# Shaping a minibinder against a Clostridium phosphatase domain

The starting design is an 86-residue minibinder that lies along a PPM-type phosphatase domain-containing protein from Clostridium.

Target: MSISAFRVLFQEAMNVFTNPKELLDELNKKVSDYLDESYIAACCFSFNFKENQLKVVGAGINRFMYQSEHIIEEKIVKGPFLGMFPNSLFDEEVIQVNKGDRIFFFTDGLDIVFDDEKITSEVVNLQNVGITKDYIYSRFMDKTLDVNVLVDDSTLLIVEIL

Starting binder: MIRVLVANDDGDEVELVFDPDDDDDDDDEFLYARISAGRGRVVVGFHYLIDPDTGEAELLFVLVVDADDDDDDSLEVVRVRRRRRR

Structure prediction before any mutation:
Amino acid sequence: MSISAFRVLFQEAMNVFTNPKELLDELNKKVSDYLDESYIAACCFSFNFKENQLKVVGAGINRFMYQSEHIIEEKIVKGPFLGMFPNSLFDEEVIQVNKGDRIFFFTDGLDIVFDDEKITSEVVNLQNVGITKDYIYSRFMDKTLDVNVLVDDSTLLIVEIL
Amino acid sequence: MIRVLVANDDGDEVELVFDPDDDDDDDDEFLYARISAGRGRVVVGFHYLIDPDTGEAELLFVLVVDADDDDDDSLEVVRVRRRRRR
């Protein structure tokens, strides 16, 4: 499946929907209809600046990390890949956030890092997002140099509430 | 205000800041960031909207992975605008 075709579908859906669940419902339908035999992993979030509310929905990307102060925890958002079923159900996680909170979204290439509780316990002590990103990728490099395995996508999003 | 840092394992990164109190952000903006890594392509798209009547701001972000992509180009930021500024 072409990411360029998905981008067009995404732009069309964004003109109609600003709610993550409604957006993924529409994209699931569009992928099923127009991108035959393609499955897409996606994660979508929205943030409302008035309510300080984060909403997260996942389709094949089904976990993220939420940090408040020095506590980090895994959040699960169940949902199948886009295009897998015509009437998929996508769970929504709603989080009330505070200044200083951080949210980590990542693709499965970084599972090896975020599954390591020693690493995540250190991440919460790093206040600068650039330093935090460098630490995460430094640990990623250490873990992948010792493994004879092909590594999939290793994309990181750090969302910081200021 | 929200800071979003997008990064990959090739050393590419993009930092985005969304501040609803900044005068310059009262239009829709649609930005794509394309990150290639290994066997797939990751696209990050977002939509930042400030309601012109209420001043309320909302951000929508999408992260997409397609394992069938053979493009391994570095991070790319593509800006798309669809509404007039005020």

The binder's first strand pairs with target residues Leu156 to Leu162, and its fifth with Ala41 to Phe49. Its third and fourth strands meet the target's N-terminal helix. All structures and changes in binding here come from computation, not experiment.

Each step mutates the parent, the best design so far. Mutated residues belong to the binder, and the residues they contact belong to the target.

## 1. Ile2Val, Ile35His, His47Trp

Ile2 rests against Phe47, Phe49 and Ile161, Ile35 grazes Thr155, and His47 meets Met14. What happens when all three change?

The variant is predicted to bind more weakly, in a different pose. The shorter Val2 loses Ile161, and neither His35 nor Trp47 holds a steady contact. Lost hydrophobic packing may contribute, but no mutation is isolated.

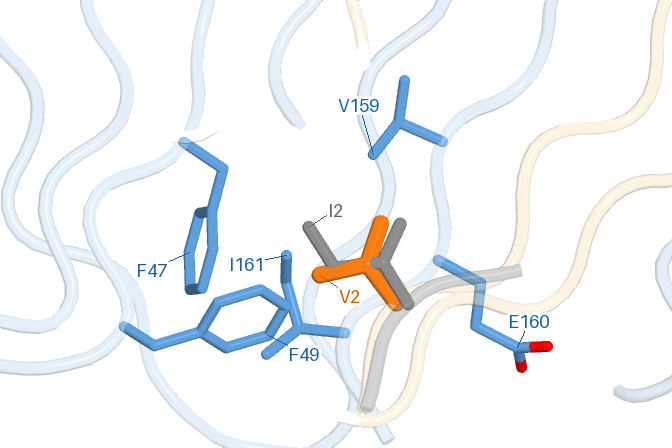
Ile2Val near target Phe47, Phe49 and Ile161, with the old side chain gray, the new one orange and target residues blue. In every panel, a dashed line is a polar contact in that particular model; the text counts only contacts that most of the models share.

## 2. Val43Asp, Phe61Ala, Asp66Ala

Val43 and Asp66 both touch Ile3, while Phe61 lies against Phe45 and Leu157. How does the design fare with these replaced?

It is predicted to bind more tightly and becomes the parent. Asp43 still meets Ile3, Ala66 disengages, and Ala61 keeps its packing and backbone hydrogen bond with Phe45. Binder Ile2 gains target Val159, and binder Val4 now reaches Leu157. Removing the ring may let the first strand settle, though the three mutations share the credit.

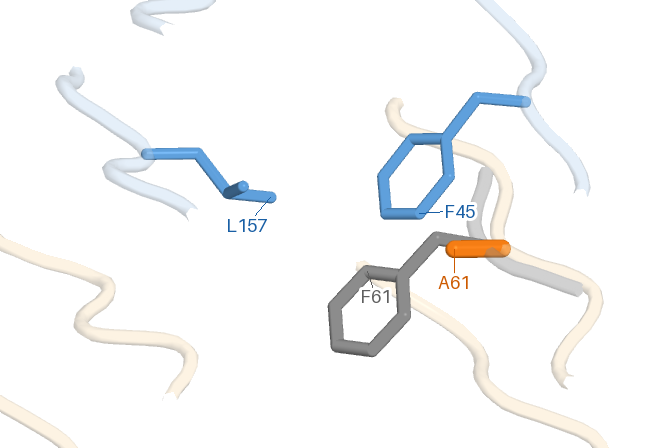
Phe61Ala beside target Phe45 and Leu157.

## 3. Val6Ile, Ala7Val, Asn8Val

Val6 touches Leu157, Ala7 touches Lys133 and bonds through its backbone to Tyr137 and Leu156, and Asn8 skims Ser154. What does a greasier stretch do?

The change is predicted to be harmless. Ile6 and Val8 behave as before. Val7 adds packing against Tyr137, but binder Asp9 loses its contacts, perhaps cancelling the gain.

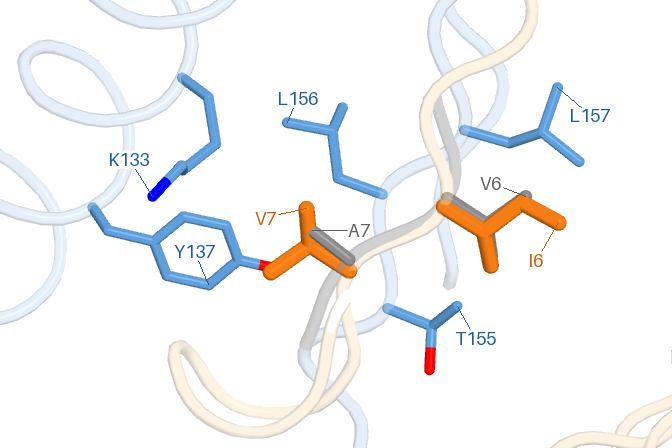
Ala7Val and Val6Ile near target Lys133, Tyr137 and Leu157.

## 4. Met1Ser, Glu13Tyr, Glu58Gln

Met1 pairs with Leu162, Glu13 forms a salt bridge with Lys133, and Glu58 brushes Thr18 and Ser46. What follows from these swaps?

Predicted binding stays about level. Ser1 keeps the pairing, Tyr13 leans on Lys133, and Gln58 hydrogen-bonds to the Thr18 backbone. The salt bridge seems replaceable.

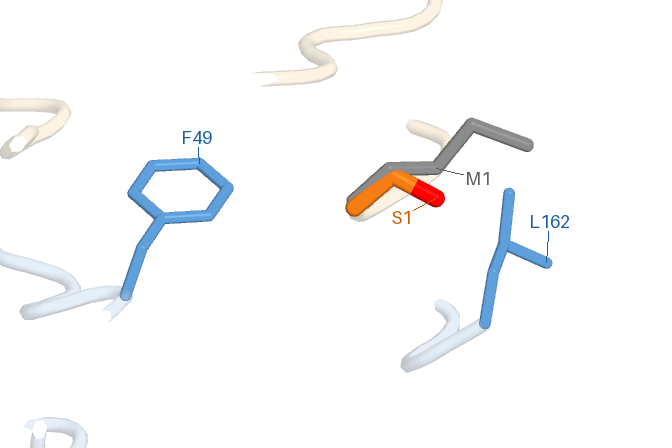
Met1Ser near target Phe49 and Leu162.

## 5. Gly45Trp, Glu56Tyr, Arg82Gln

Gly45 hardly reaches Phe10 and Met14, Glu56 makes a salt bridge with Lys50, and Arg82 hydrogen-bonds to Asn15. How does this trio fare?

It comes out even in the prediction. Trp45 spreads over Arg7, Phe10 and Met14, Tyr56 stays against Lys50, and Gln82 lets go. New packing may offset the lost polar bonds.

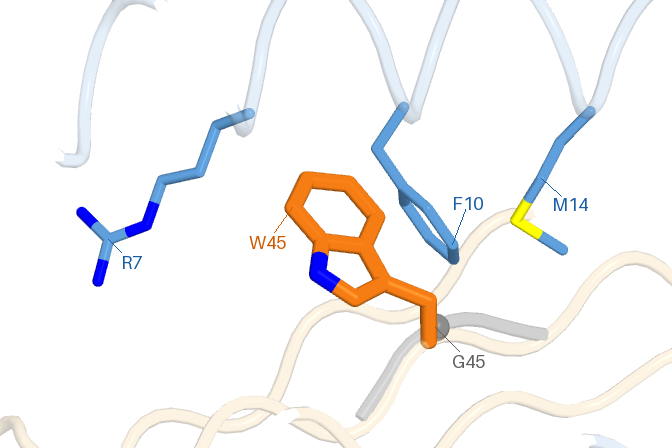
Gly45Trp beside target Arg7, Phe10 and Met14.

## 6. Leu5Tyr, Gly45Ile

Leu5 sits against Val129 and Lys133 and pairs with Ile158, while Gly45 lies near Phe10 and Met14. What do larger residues do here?

The variant is predicted to bind far more weakly. Tyr5 keeps the old contacts and Ile45 finds no steady partner. Binder Ala57 loses its backbone bond to target Phe49, and binder His47 its bond to Met14. This suggests a disturbed fit, though size alone is a poor explanation, since Trp45 was tolerated.

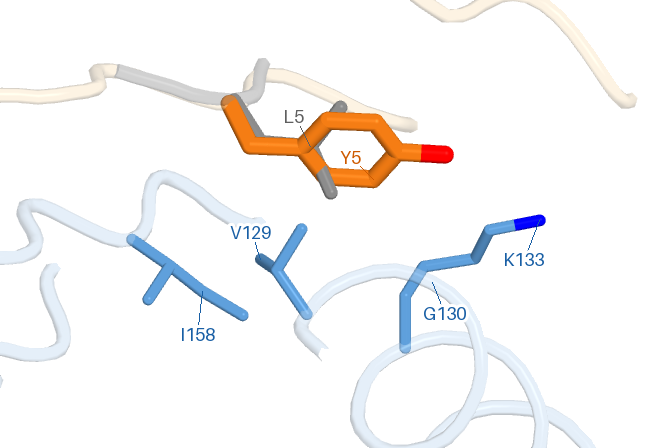
Leu5Tyr near target Val129, Lys133 and Ile158.

## 7. Met1Tyr, Phe30His, Glu56Gln

Met1 meets Leu162, Phe30 covers Gln11, Met14 and Asn15, and Glu56 is salt-bridged to Lys50. Does changing them matter?

Predicted binding hardly moves. Tyr1 keeps the pairing, His30 leaves the helix, and Gln56 touches Lys50 without a salt bridge. Neither the phenyl ring nor the charge appears essential.

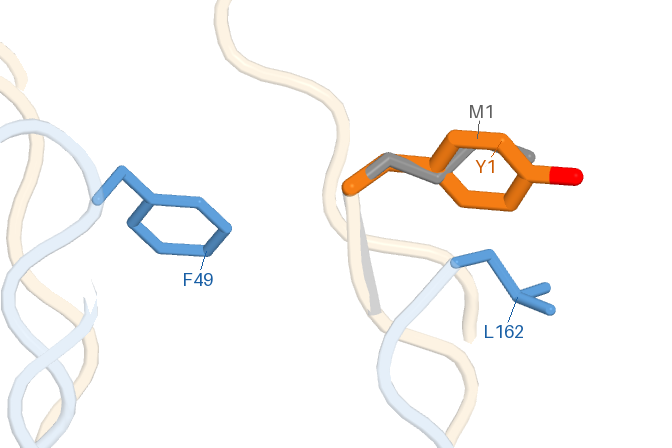
Met1Tyr near target Phe49 and Leu162.

## 8. Arg3Lys, Leu5Phe

Arg3 has a backbone bond and a salt bridge to Glu160, and Leu5 touches Val129 and Lys133. What is the effect of this pair?

It is predicted to be harmless. Lys3 loses the salt bridge but keeps the backbone bond, and Phe5 retains leucine's contacts. A ring apparently fits here, so step 6 may reflect tyrosine's hydroxyl or Gly45Ile.

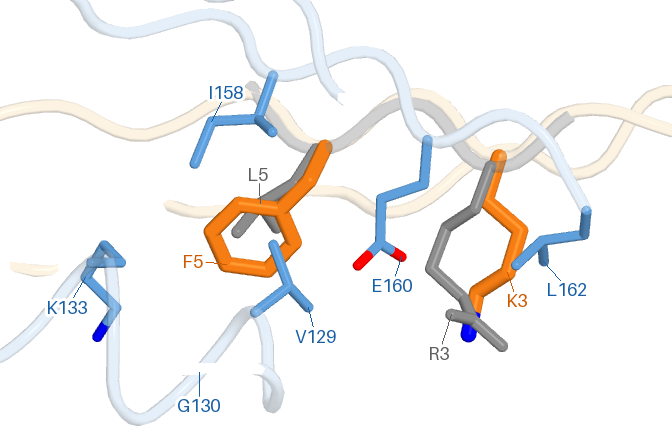
Leu5Phe and Arg3Lys near target Val129, Lys133 and Glu160.

## 9. Met1Ile, Leu60Lys

Met1 lies on Leu162, and Leu60 nestles among Met14, Thr18, Pro20, Leu23 and Ser46. How does the interface take these swaps?

The prediction is essentially unchanged. Ile1 acts like methionine, while Lys60 gives up Pro20 and Leu23 but keeps the rest. Lysine's long carbon chain probably stands in for part of leucine.

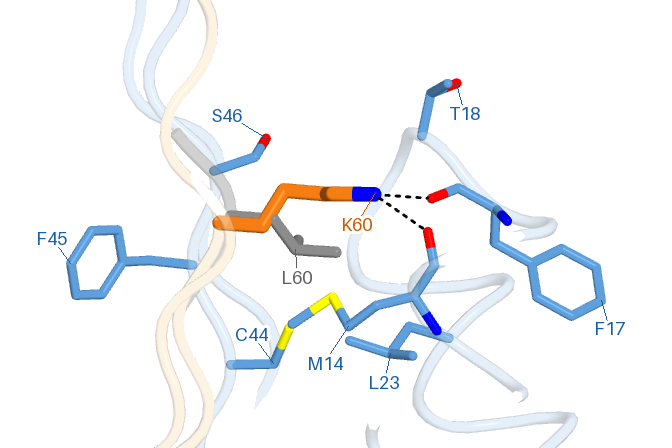
Leu60Lys among target Met14, Thr18, Leu23 and Ser46.

## 10. Ala7Gly, Phe30Glu, Leu49Ala

Ala7 touches Lys133, Phe30 lies over Met14 and its neighbors, and Leu49 grazes Thr18. What does removing hydrophobic surface do?

The variant comes out level in the prediction. Gly7 loses Lys133 but keeps its backbone bonds, Glu30 only brushes Asn15, and Ala49 disengages. A new salt bridge from binder Asp43 to target Arg7 may compensate.

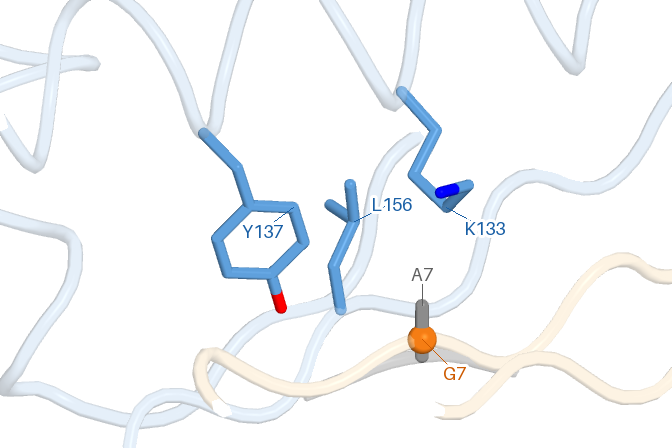
Ala7Gly near target Lys133, Tyr137 and Leu156.

## 11. Val4Ile, Phe30Tyr

Val4 touches Leu157, and Phe30 meets Gln11, Met14 and Asn15. What comes of slightly enlarging each?

Predicted binding is much the same. Tyr30 keeps only Met14. Ile4 reaches Val159 as binder Ile2 loses it, so the contact seems merely to change hands.

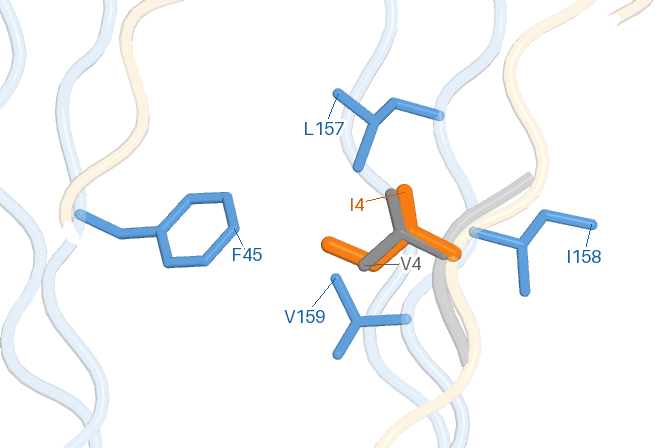
Val4Ile beside target Leu157 and Val159.

## 12. Ile2Lys, Tyr48Ser

Ile2 sits among Phe47, Phe49, Val159 and Ile161, and Tyr48 also leans on Phe49. How do lysine and serine fare?

The variant falls far behind in the prediction, and no reliable pose emerges. Its contacts are therefore unknown. Putting a charge into a hydrophobic cluster while removing a neighboring ring is a plausible cause, but either mutation could dominate.

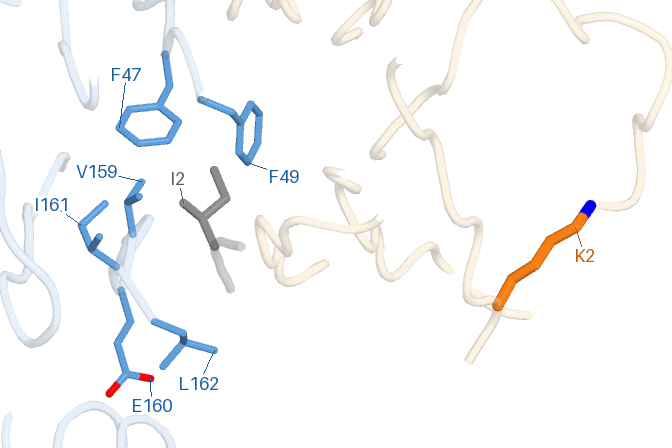
Ile2Lys, overlaid on the parent's pose, near target Phe47, Phe49, Val159 and Ile161.

## 13. Leu5Arg, Ala57Ser, Leu59Arg

Leu5 touches Val129 and Lys133, while Ala57 and Leu59 both rest on Phe49. What do polar replacements do?

They are predicted to be harmful. Their backbone bonds survive and Arg59 still reaches Phe49, but Ser57 loses its packing there and Arg5 loses Lys133. Charge repulsion from Lys133 and a poorer match to the Phe49 ring could both contribute.

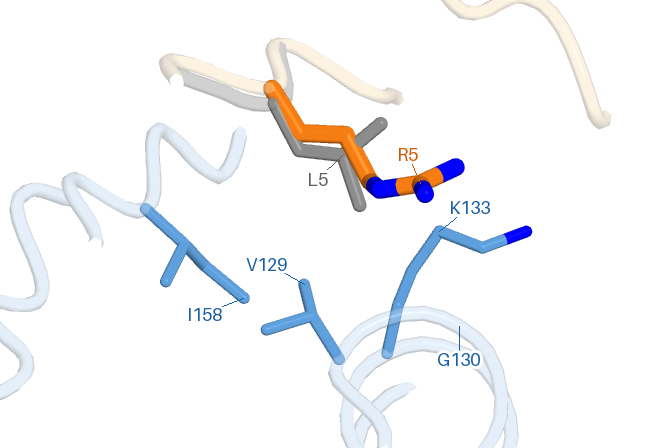
Leu5Arg near target Val129, Lys133 and Ile158.

## 14. Arg39His, Asp43His, Arg82Val

Arg39 skims Val151 and Asp152, Asp43 touches Ile3, and Arg82 bonds to Asn15. What happens without these charges?

The set is predicted to be harmless. His39 stays marginal, His43 adds Phe6, and Val82 disengages. As in step 5, the Asn15 bond looks dispensable.

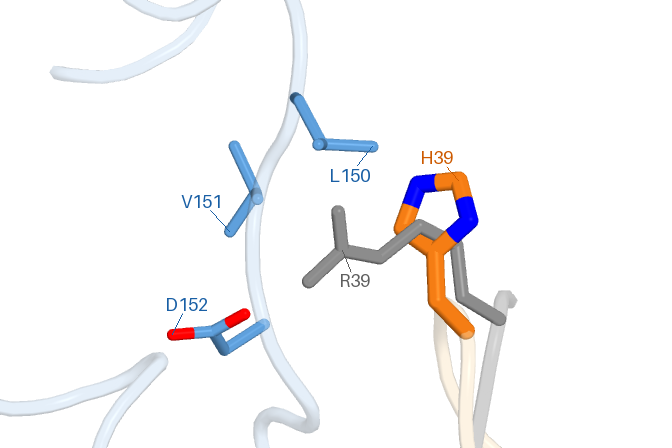
Arg39His near target Val151 and Asp152.

## 15. Asp9Ile, Asp43Tyr, Leu60Phe

Asp9 touches Tyr137, Phe140 and Ser154, Asp43 meets Ile3, and Leu60 lies between Met14 and Leu23. What does added bulk do?

Predicted binding holds steady. Ile9 adds Met141 and Val151, Tyr43 adds Phe6 and Arg7, and Phe60 trades Pro20 and Leu23 for Asn19. The contacts do not explain why wider coverage brings no gain.

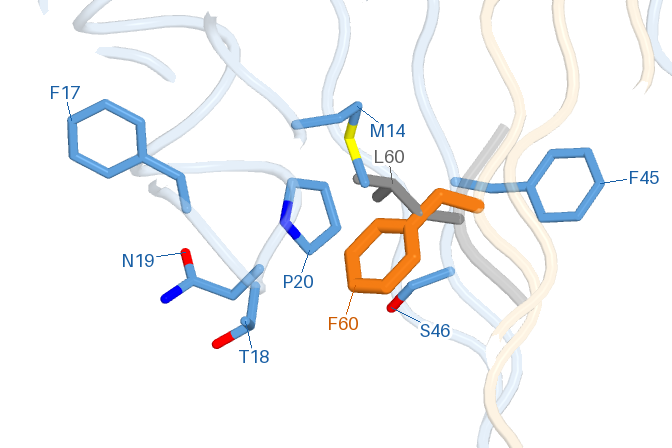
Leu60Phe near target Met14, Thr18, Asn19 and Pro20.

## 16. Asp9Phe, Arg39Ala, Leu59Ala

Asp9 lies by Tyr137, Phe140 and Ser154, Arg39 grazes Asp152, and Leu59 rests on Phe49. How does one larger residue with two smaller ones fare?

The variant is predicted to bind more weakly. Phe9 adds Met141 and Val151, Ala39 remains marginal, and Ala59 still touches Phe49. The contacts give no clear cause, though Leu59 also changed in step 13, hinting that its hydrophobic bulk matters.

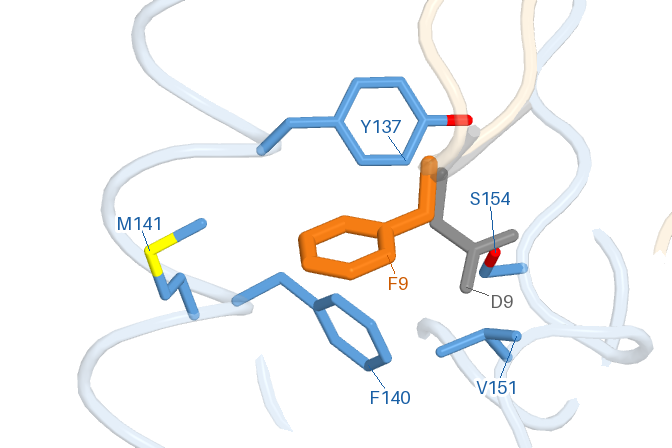
Asp9Phe among target Tyr137, Phe140, Met141 and Val151.

## 17. Met1Thr, Arg34Trp, His47Trp

Met1 pairs with Leu162, Arg34 touches Ile3, and His47 lies against Met14 and bonds to its backbone. What do these replacements bring?

The variant comes out behind in the prediction, with an altered pose. Thr1 keeps the pairing, but neither tryptophan holds a steady contact. His47Trp also accompanied the shifted pose in step 1, making it the likeliest cause.

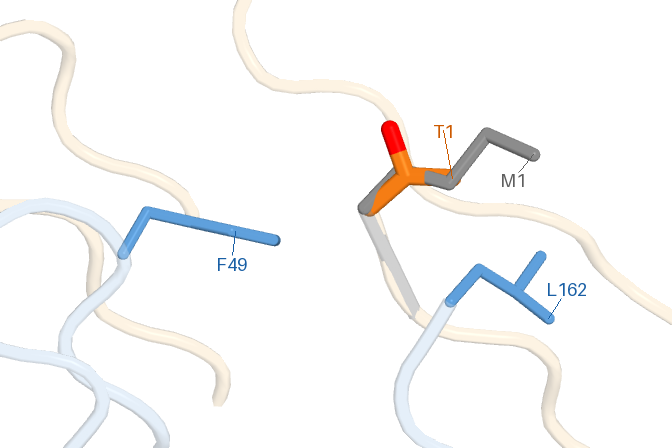
Met1Thr near target Phe49 and Leu162.

## 18. Asp9Ser, Val44Ala

Asp9 touches Tyr137, Phe140 and Ser154, and Val44 just reaches Leu157. What happens when both shrink?

The pair is predicted to be helpful and is carried forward. Ser9 keeps both aromatic contacts and hydrogen-bonds to Ser154, while Ala44 has no steady contact. A small, uncharged hydrogen-bonding residue may suit this spot, although Val44Ala could contribute too.

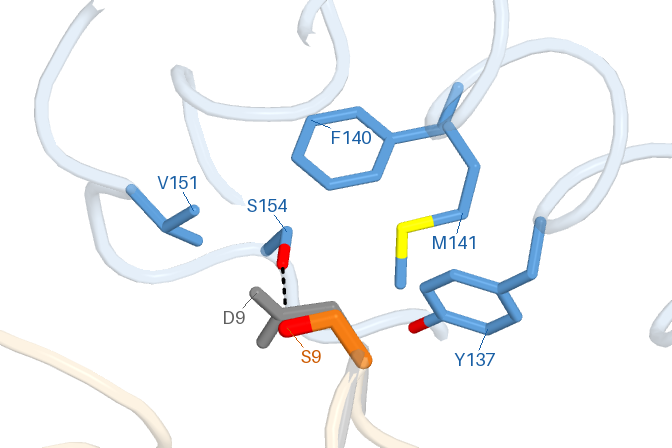
Asp9Ser beside target Tyr137, Phe140 and Ser154.

## What the target wants

The best design combines steps 2 and 18: Asp9Ser, Val43Asp, Val44Ala, Phe61Ala and Asp66Ala. It is predicted to bind more tightly than the start, with a confidently modelled interface.

Final binder: MIRVLVANSDGDEVELVFDPDDDDDDDDEFLYARISAGRGRVDAGFHYLIDPDTGEAELLAVLVVAADDDDDDSLEVVRVRRRRRR

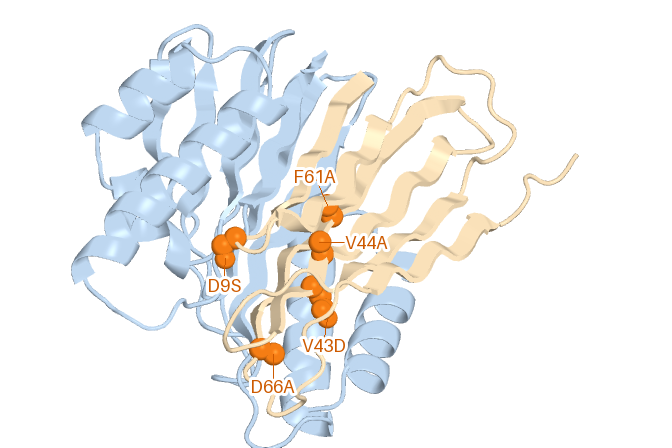
The final complex, with the target pale blue, the binder pale orange and side chains that differ from the start as orange spheres.

The predictions favor backbone pairing along both target strands, through binder positions 1 to 7 and 57 to 65. They also favor hydrophobic cover for the patch around target Phe47 and Phe49, supplied by binder Ile2, Tyr48, Ala57 and Leu59. Binder position 5 suits leucine or phenylalanine, 47 suits histidine, and the best design has small residues at 9, 44 and 61. Positions 1, 30, 43 and 60 accept varied side chains, and the salt bridges appear individually expendable.

Although no mutation was tried alone, the predictions argue against charge at binder positions 2, 5 and 59, against trimming the side chains around target Phe49, and against tryptophan at binder position 47.